Researcher: The target is a LysM domain-containing protein from Ophiocordyceps australis, possibly a single domain of it.

Target sequence: MRVISFLLGVAALGSAAPSAPKPLATLYTVRNYDGDAFPMYESGKCVDLPTLFSHNIESINLAKGVKCRLYYVPKCVPVDYYNEFTKNETFIDNPVWEAARCYSS

Starting antibody Fv, numbered sequentially along each chain: VH: EVKLVESGGGLVQPGGSRKLSCAASGFTVSSYIMAWVRQAPGKGPEWVAFIFPNAKNIYYADTVTGRFTISRENAKNTLYLEMSSLRSEDTAMYYCARSDTKPNKSSIFAYWGQGTSVTVSS VL: DVVMTQTPLSLPVSLGDQASISCRSSQSLVDDEGETYLHWYLQKPGQSPKLLIYKASNRYSGVPDRFSGSGSGTDFTLKISRVEAEDLGVYFCSQSYRFPGTFGGGTKLEIK

A model of the two together, with the target as the first chain:
């Protein structure tokens, strides 16, 4: 299931989408924010990555002030076993993660 | 049937090196989180190293970082632990272990070999 | 590191007795969803540890129902309702909540 940023599409449709929540971050399966998109909405919530995204995150777009922790094991445990991202990543060479948790500032 | 058989232990002098092997059968090592765990005489076990299905995802306990290397050889379905700069504190029974298959147990190691003994003594 | 403290260090019993083993962690092992990352192993003489209980209270496959685990936060208990000869050995608690995973020092269950 793919989620795509739709700000331009929402403007074209006018009636359906003005309050769509902005994600804290979006995880992508292809470099340069391409391929399938997995948006992260809730601060501090652990989300297990679906099969399509498991070991398959090649780029990350963060909203301002957001950090994301990507965990090697489902359920974000051990809680200190992660790579932390505090800036946008246009290409991740060796994606290795099963779960994610992002934080707003 | 899942089987894990460790080998390569023995007596070694301080500062020496050893390479342990874990021959696996009944599953493909590259599909699971694999680990080495050690147990000193009279003590509880201590996790030493983990290697994930993506073999570049590797973690070591602080007590062995820089001295031990976990790896695997998929063609032989075998896990390895290369140990260098060995100290008396590394004396232990060394086990290899495999994670459980279920998603909610993937960080739980239910399958252990019988172990191979490493003794570091001058 | 999370310190796991087991009591007693040795527990002499007669066959058929109930046995109770305690484990205390230096930090909470409970996540935001209420899951507990505390596990119990039995190591019989000359053998590797075998998983008995995972996530505080779940018996692993093939483990008899005379074994039960309970507890939350930092205090945990393993109970054996009727000790059998095959239950003798050293019991370890273990946590997988924080890296590195750690074990208790063990409780030896032995015949009086």
């Amino acid at each position: 299931m793919r989620v795509i940023s739709f700000l331009l599409g929402v403007a074209a449709l006018g009636s359906a989408a003005p309050s769509a929540p902005k994600p804290l971050a979006t995880l992508y399966t292809v470099r340069n924010y391409d391929g399938d998109a997995f948006p992260m909405y809730e601060s501090g919530k652990c989300v297990d990555l679906p099969t399509l995204f498991s070991h398959n995150i090649e780029s990350i777009n963060l909203a301002k002030g957001v950090k994301c922790r990507l965990y090697y094991v489902p359920k974000c445990v051990p809680v200190d076993y992660y790579n932390e991202f505090t800036k946008n990543e246009t290409f991740i060479d060796n994606p290795v993660w099963e779960a994610a948790r992002c934080y707003s500032s | 049937e899942v089987k894990l058989v460790e080998s390569g232990g023995g007596l070694v002098q301080p500062g020496g090196s050893r390479k342990l092997s874990c021959a696996a059968s009944g599953f493909t090592v590259s599909s699971y989180i694999m680990a080495w765990v050690r147990q000193a005489p009279g003590k509880g076990p201590e996790w030493v190293a983990f290697i994930f299905p993506n073999a570049k995802n590797i973690y070591y306990a602080d007590t062995v970082t820089g001295r031990f290397t976990i790896s695997r050889e998929n063609a032989k379905n075998t896990l390895y632990l290369e140990m260098s700069s060995l100290r008396s504190e590394d004396t232990a029974m060394y086990y290899c272990a495999r994670s459980d298959t279920k998603p909610n147990k993937s960080s739980i190691f239910a399958y252990w070999g019988q172990g191979t003994s490493v003794t570091v003594s001058s | 590191d999370v310190v796991m403290t087991q009591t007693p260090l040795s527990l002499p019993v007669s066959l058929g007795d109930q046995a109770s083993i305690s484990c205390r962690s230096s930090q909470s092992l409970v996540d935001d969803e209420g899951e507990t990352y505390l596990h119990w192993y039995l190591q019989k003489p000359g053998q590797s540890p075998k998983l008995l209980i995972y996530k505080a209270s779940n018996r692993y496959s093939g483990v008899p129902d005379r074994f039960s685990g309970s507890g939350s936060g930092t205090d945990f208990t393993l109970k054996i309702s009727r000790v059998e000869a095959e239950d003798l050995g050293v019991y370890f608690c273990s946590q997988s909540y924080r890296f590195p995973g750690t074990f208790g020092g063990g409780t030896k269950l032995e015949i009086k």

Modeller: The structures and binding effects, however plausible, are computed rather than measured.

Researcher: What does heavy-chain N57H do in the first trial?

Modeller: It comes out ahead in the prediction and becomes the current lead. In CDR-H2, asparagine lies against target Y72 and V96. Histidine keeps Y72 and reaches Y81, touching it and forming a hydrogen bond. A small polar ring can do both jobs, which probably suits these tyrosines.

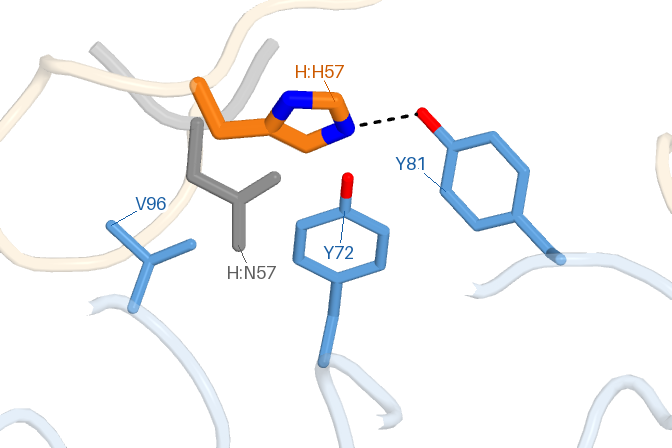
Heavy-chain N57H with target Y72, Y81 and V96; in close-ups, old side chains are gray, new ones orange and target residues blue. Here and below, any dashes link polar atoms that lie close in one sampled model; some don't hold up in repeat predictions, and the text doesn't count them.

Researcher: And light-chain S96M with F99Q, in CDR-L3?

Modeller: Predicted affinity falls sharply. S96 only grazes target V77 and P78, while F99 rests against P78 and Y81. The mutant cannot be placed reliably, so crowding at 96 or lost hydrophobic contact at 99 are only guesses.

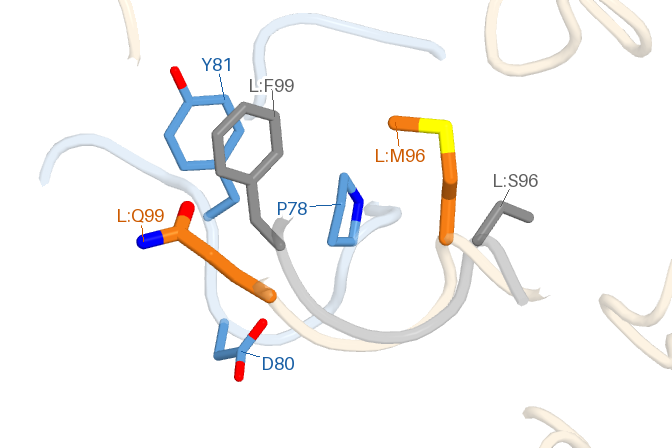
Light-chain F99Q and S96M with target P78, D80 and Y81.

Researcher: What about heavy-chain S106F with light-chain F99M?

Modeller: The pair is predicted to boost binding and is carried forward. Methionine preserves the contacts with target P78 and Y81 and the backbone hydrogen bond to D80. In CDR-H3, S106 touches target P74, whereas F106 has no steady partner in this pose. Heavy-chain F52 also regains target V73. Neither mutation can take sole credit.

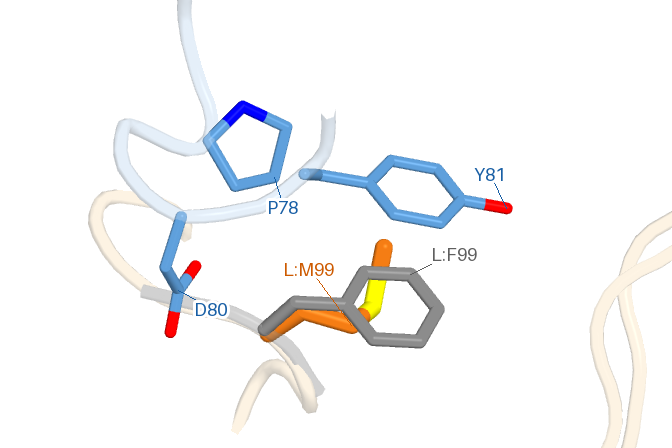
Light-chain F99M with target P78, D80 and Y81.

Researcher: How do heavy-chain K56Y and light-chain Y97N fare?

Modeller: They come out far behind in the prediction. K56 brushes target N94 and V96, and tyrosine finds no lasting contact. N97 still touches target V79 and keeps the hydrogen bond between their backbones. Losing the ring at 97 may matter, but the contacts don't explain so large a drop.

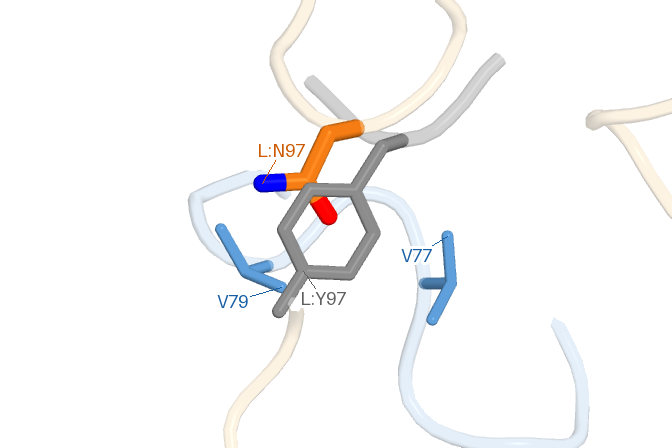
Light-chain Y97N with target V77 and V79.

Researcher: Next come heavy-chain P53E and P103K with light-chain Y60F and S96T.

Modeller: Predicted affinity rises, and all four join the current lead. On the heavy-chain side, E53 trades a faint contact with target H55 for a spot near E98, and K103, previously out of contact, approaches target K75. Both pair like charges, normally a penalty. Light-chain 60 stays off the target, and 96 still skims V77 and P78. The gain may be indirect, since heavy-chain K105 now touches target V73 and forms a salt bridge with E98.

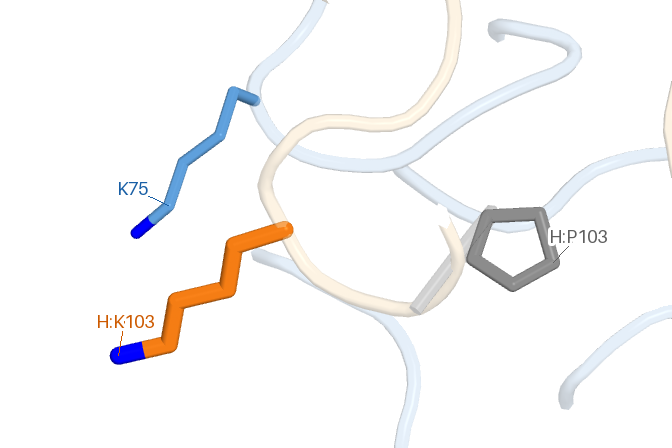
Heavy-chain P103K with target K75, the old binder laid onto the new pose.

Researcher: What if heavy-chain K103H is combined with K105Y?

Modeller: That is expected to reduce affinity greatly. H103 escapes the repulsion from target K75 but finds no partner. Y105 touches target P74, giving up V73 and the E98 salt bridge, which an uncharged ring cannot make.

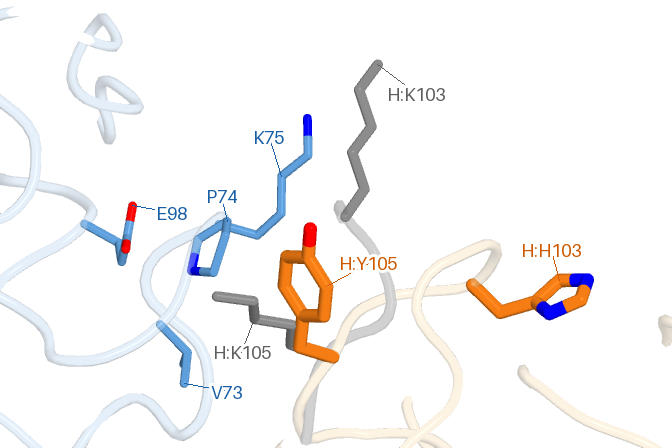
Heavy-chain K105Y and K103H with target V73, P74, K75 and E98.

Researcher: And light-chain R98A with M99V?

Modeller: Predicted affinity falls a long way. Arginine lies along target V79 and D80, which alanine scarcely reaches. Valine keeps methionine's partners, but heavy-chain K105 loses target V73 and E98. The shorter side chains may fill this surface less well.

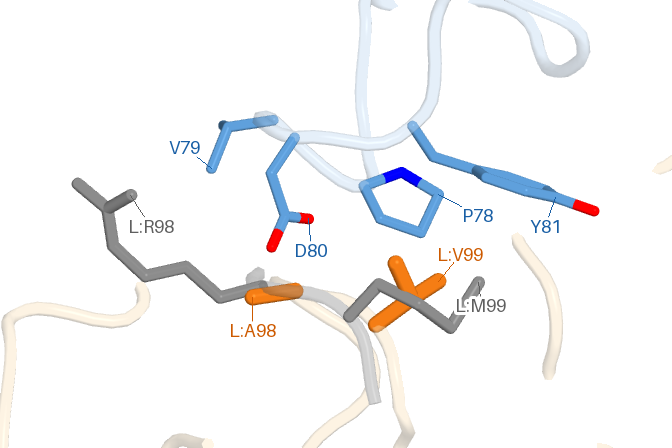
Light-chain M99V and R98A with target P78, V79, D80 and Y81.

Researcher: What does light-chain M99F do alone?

Modeller: Restoring phenylalanine is predicted to diminish binding. Its contacts with target P78, D80 and Y81 match methionine's, but heavy-chain K105 loses V73 and E98, and heavy-chain F106 loses P78, which it touches in the current lead. Flexible, unbranched methionine may better accommodate CDR-H3.

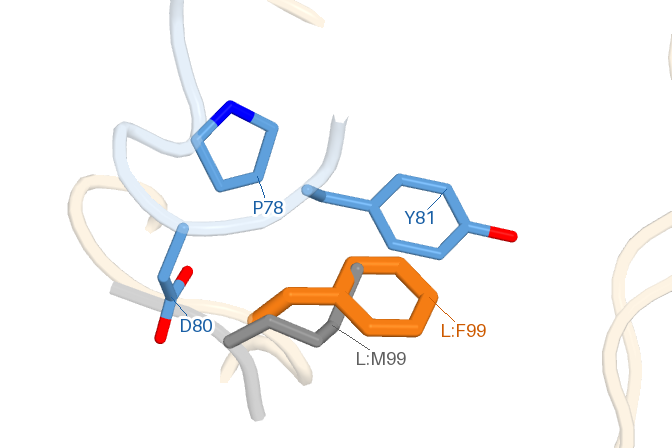
Light-chain M99F with target P78, D80 and Y81.

Researcher: And heavy-chain K105Y by itself?

Modeller: It comes out behind in the prediction. Tyrosine merely skirts target P74 and V77, abandoning V73 and the E98 salt bridge. This isolates a preference for lysine over tyrosine here, plausibly for its charge.

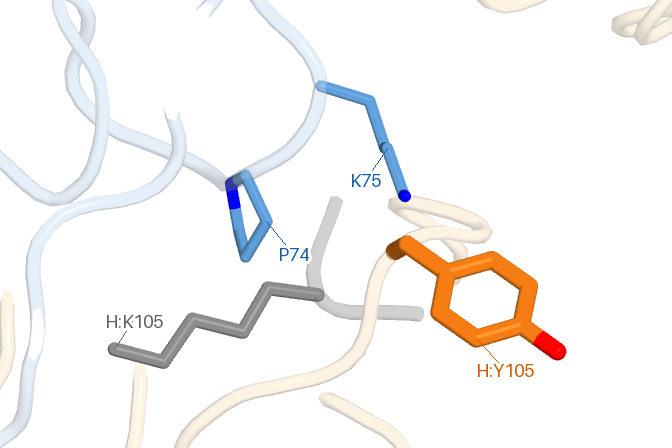
Heavy-chain K105Y with target P74 and K75, the old binder laid onto the new pose.

Researcher: What happens with heavy-chain K103I and F106K?

Modeller: Predicted affinity holds about level, so the current lead stays. I103 exchanges repulsion from target K75 for contact with P74. K106 gives up target V73 and P78, touches P74 and takes over the E98 salt bridge from heavy-chain K105. Gains and losses seem to cancel.

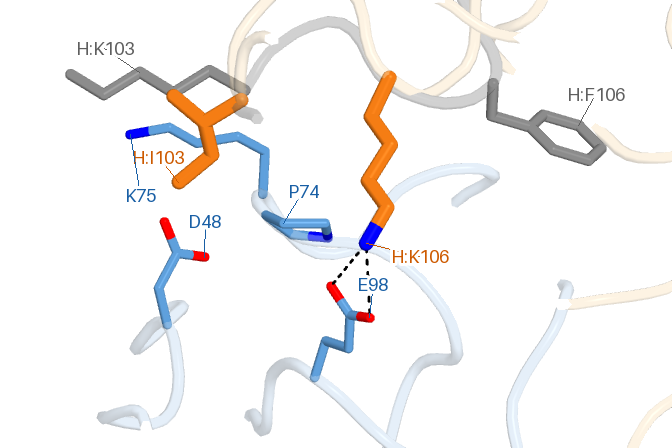
Heavy-chain F106K and K103I with target D48, P74, K75 and E98, the old binder laid onto the new pose.

Researcher: How about heavy-chain H57F with light-chain Y97V?

Modeller: Together they are expected to reduce affinity substantially. F57 still meets target Y72 and Y81, but its ring cannot form histidine's hydrogen bond. V97 holds target V79 but loses V77, and heavy-chain K105 leaves E98. Any of these could contribute.

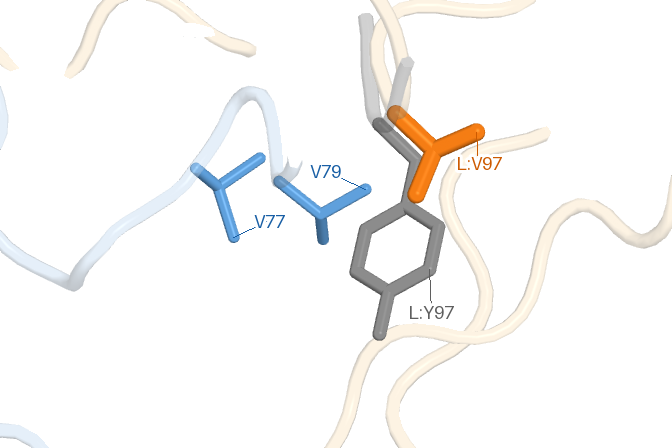
Light-chain Y97V with target V77 and V79.

Researcher: And heavy-chain Y59M with light-chain R98F?

Modeller: Predicted affinity falls. Position 59, in CDR-H2, still touches target Y81, and 98 still touches V79 and D80, so the contacts say little. Removing a positive charge beside acidic D80 may be a cost.

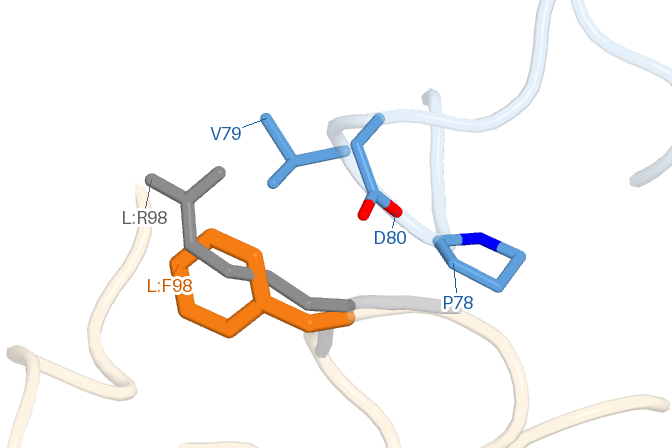
Light-chain R98F with target P78, V79 and D80.

Researcher: What of heavy-chain F52W with light-chain Y37R?

Modeller: This trial comes out behind in the prediction. The larger ring at 52 keeps target Y72 but swaps V73 for Y81. In CDR-L1, R37 retains target V77, though a charged group may suit valine poorly. The E98 salt bridge passes from heavy-chain K105 to K103.

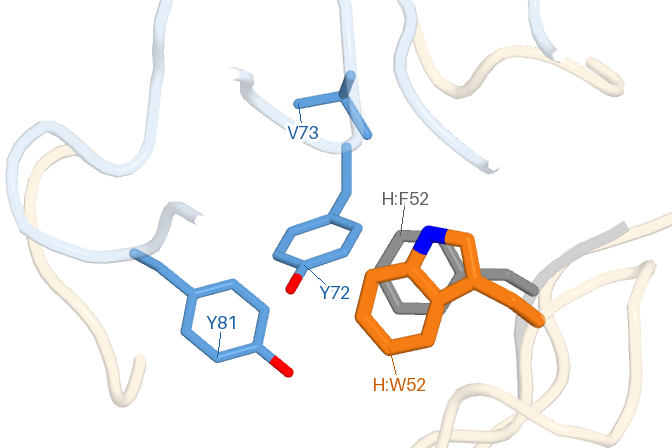
Heavy-chain F52W with target Y72, V73 and Y81.

Researcher: Now take heavy-chain H57Y with light-chain D32E, R98N and M99I.

Modeller: The set is predicted to diminish binding severely. Y57 meets target Y72 and V96 but loses Y81 and its hydrogen bond. N98 hydrogen-bonds to target D80 but lets go of V79. E32 keeps the salt bridge to target R101 and adds a hydrogen bond to the C46 backbone, while I99 keeps methionine's partners. The new bonds apparently don't offset the losses, which include heavy-chain K105's salt bridge.

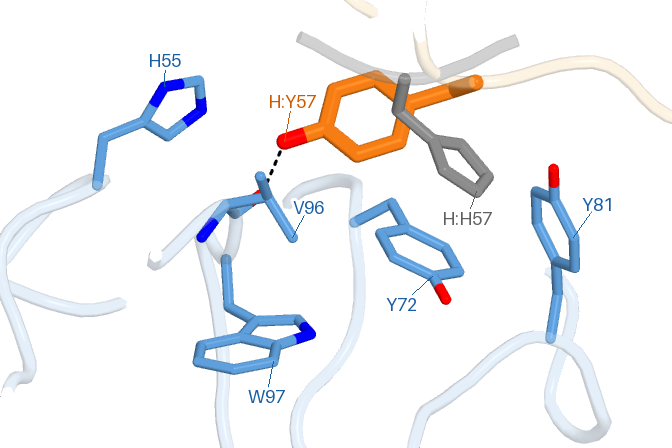
Heavy-chain H57Y with target H55, Y72, Y81, V96 and W97.

Researcher: And heavy-chain F52Y and K105H with light-chain E33F and M99I?

Modeller: Predicted affinity falls steeply. Y52 trades target Y72 for Y81, and H105 loses V73 and E98. F33 presses closer to target C46, and I99 keeps its contacts. The pose shifts too, making blame hard to assign.

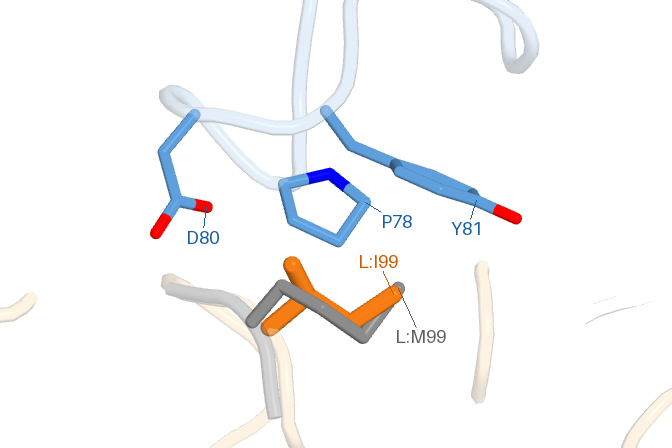
Light-chain M99I with target P78, D80 and Y81.

Researcher: What about heavy-chain S107G with light-chain A56V?

Modeller: They are expected to enhance affinity and enter the current lead. Neither position, in CDR-H3 and CDR-L2 respectively, touches the target steadily before or after. Yet heavy-chain F52 and F106 gain target Y81, heavy-chain N104 reaches K75, and both like-charge pairings disappear, although heavy-chain K105 leaves V73. Glycine's backbone freedom might let the loop settle differently, but valine could also contribute.

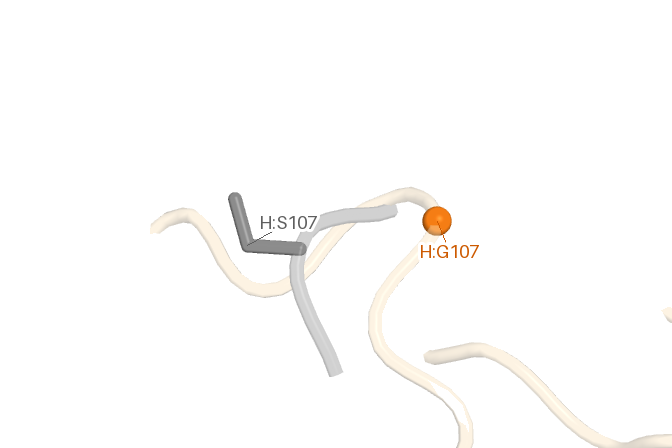
Heavy-chain S107G, the old binder laid onto the new pose, with no target residue near enough to draw.

Researcher: How do heavy-chain H57N and K103P with light-chain R98K and P100L compare?

Modeller: They come out far behind in the prediction. N57 retains only target Y72, losing V96, Y81 and the hydrogen bond, consistent with the first trial. K98 keeps target V79 and D80, and positions 103 and 100 remain out of contact. Heavy-chain F106 also loses target Y81, and light-chain Y97 loses V77.

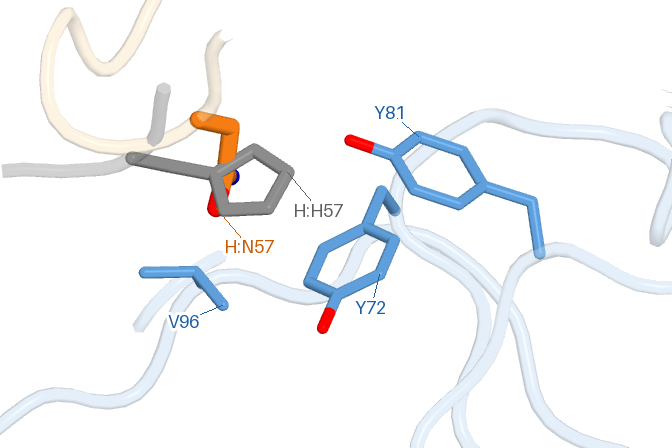
Heavy-chain H57N with target Y72, Y81 and V96.

Researcher: And heavy-chain F106W?

Modeller: It is expected to reduce affinity. Phenylalanine nestles against target V73, P78 and Y81, whereas tryptophan only brushes K75, and heavy-chain F52 loses V73 and Y81. The double ring is probably too large for this niche.

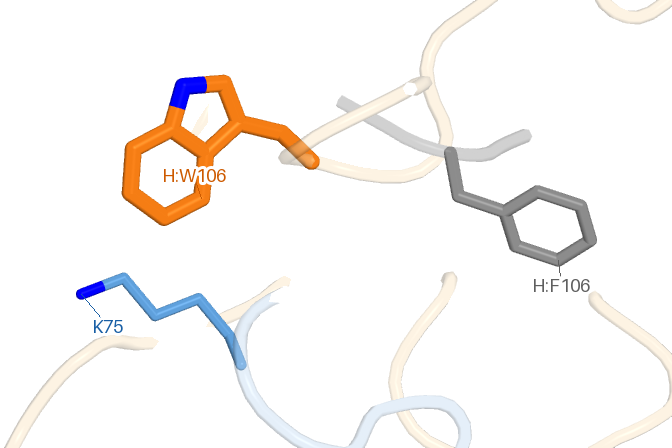
Heavy-chain F106W with target K75, the old binder laid onto the new pose.

Researcher: Which design is best overall?

Modeller: The lead from the sixteenth trial, which comes out far ahead of the start in the prediction, with a confidently modelled interface. It carries heavy-chain P53E, N57H, P103K, S106F and S107G, and light-chain A56V, Y60F, S96T and F99M.

Final sequence: VH: EVKLVESGGGLVQPGGSRKLSCAASGFTVSSYIMAWVRQAPGKGPEWVAFIFENAKHIYYADTVTGRFTISRENAKNTLYLEMSSLRSEDTAMYYCARSDTKKNKFGIFAYWGQGTSVTVSS VL: DVVMTQTPLSLPVSLGDQASISCRSSQSLVDDEGETYLHWYLQKPGQSPKLLIYKVSNRFSGVPDRFSGSGSGTDFTLKISRVEAEDLGVYFCSQTYRMPGTFGGGTKLEIK

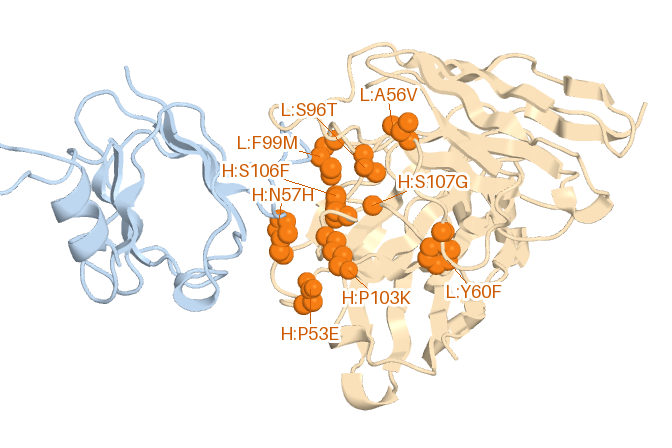
The whole final complex, target pale blue and binder pale orange, with side chains that differ from the start as orange spheres.

Researcher: So what does this target want from a binder?

Modeller: The predictions favor close coverage of its loop from Y72 to Y81. That means a polar ring, histidine, at heavy-chain 57 to hydrogen-bond to Y81, phenylalanines at heavy-chain 52 and 106, and flexible methionine at light-chain 99 against P78 and Y81. Light-chain Y37 and Y97 cover target V77, Y97 and R98 cover V79, and D32 pairs with target R101, though these positions change only in combinations. Lysine is favored over tyrosine at heavy-chain 105, although its salt bridge to target E98 is not among the final design's main contacts.

The predictions argue against tryptophan at heavy-chain 106, asparagine at heavy-chain 57 and phenylalanine at light-chain 99. More tentatively, avoid shrinking light-chain 97 or 98, or putting β-branched residues at 99.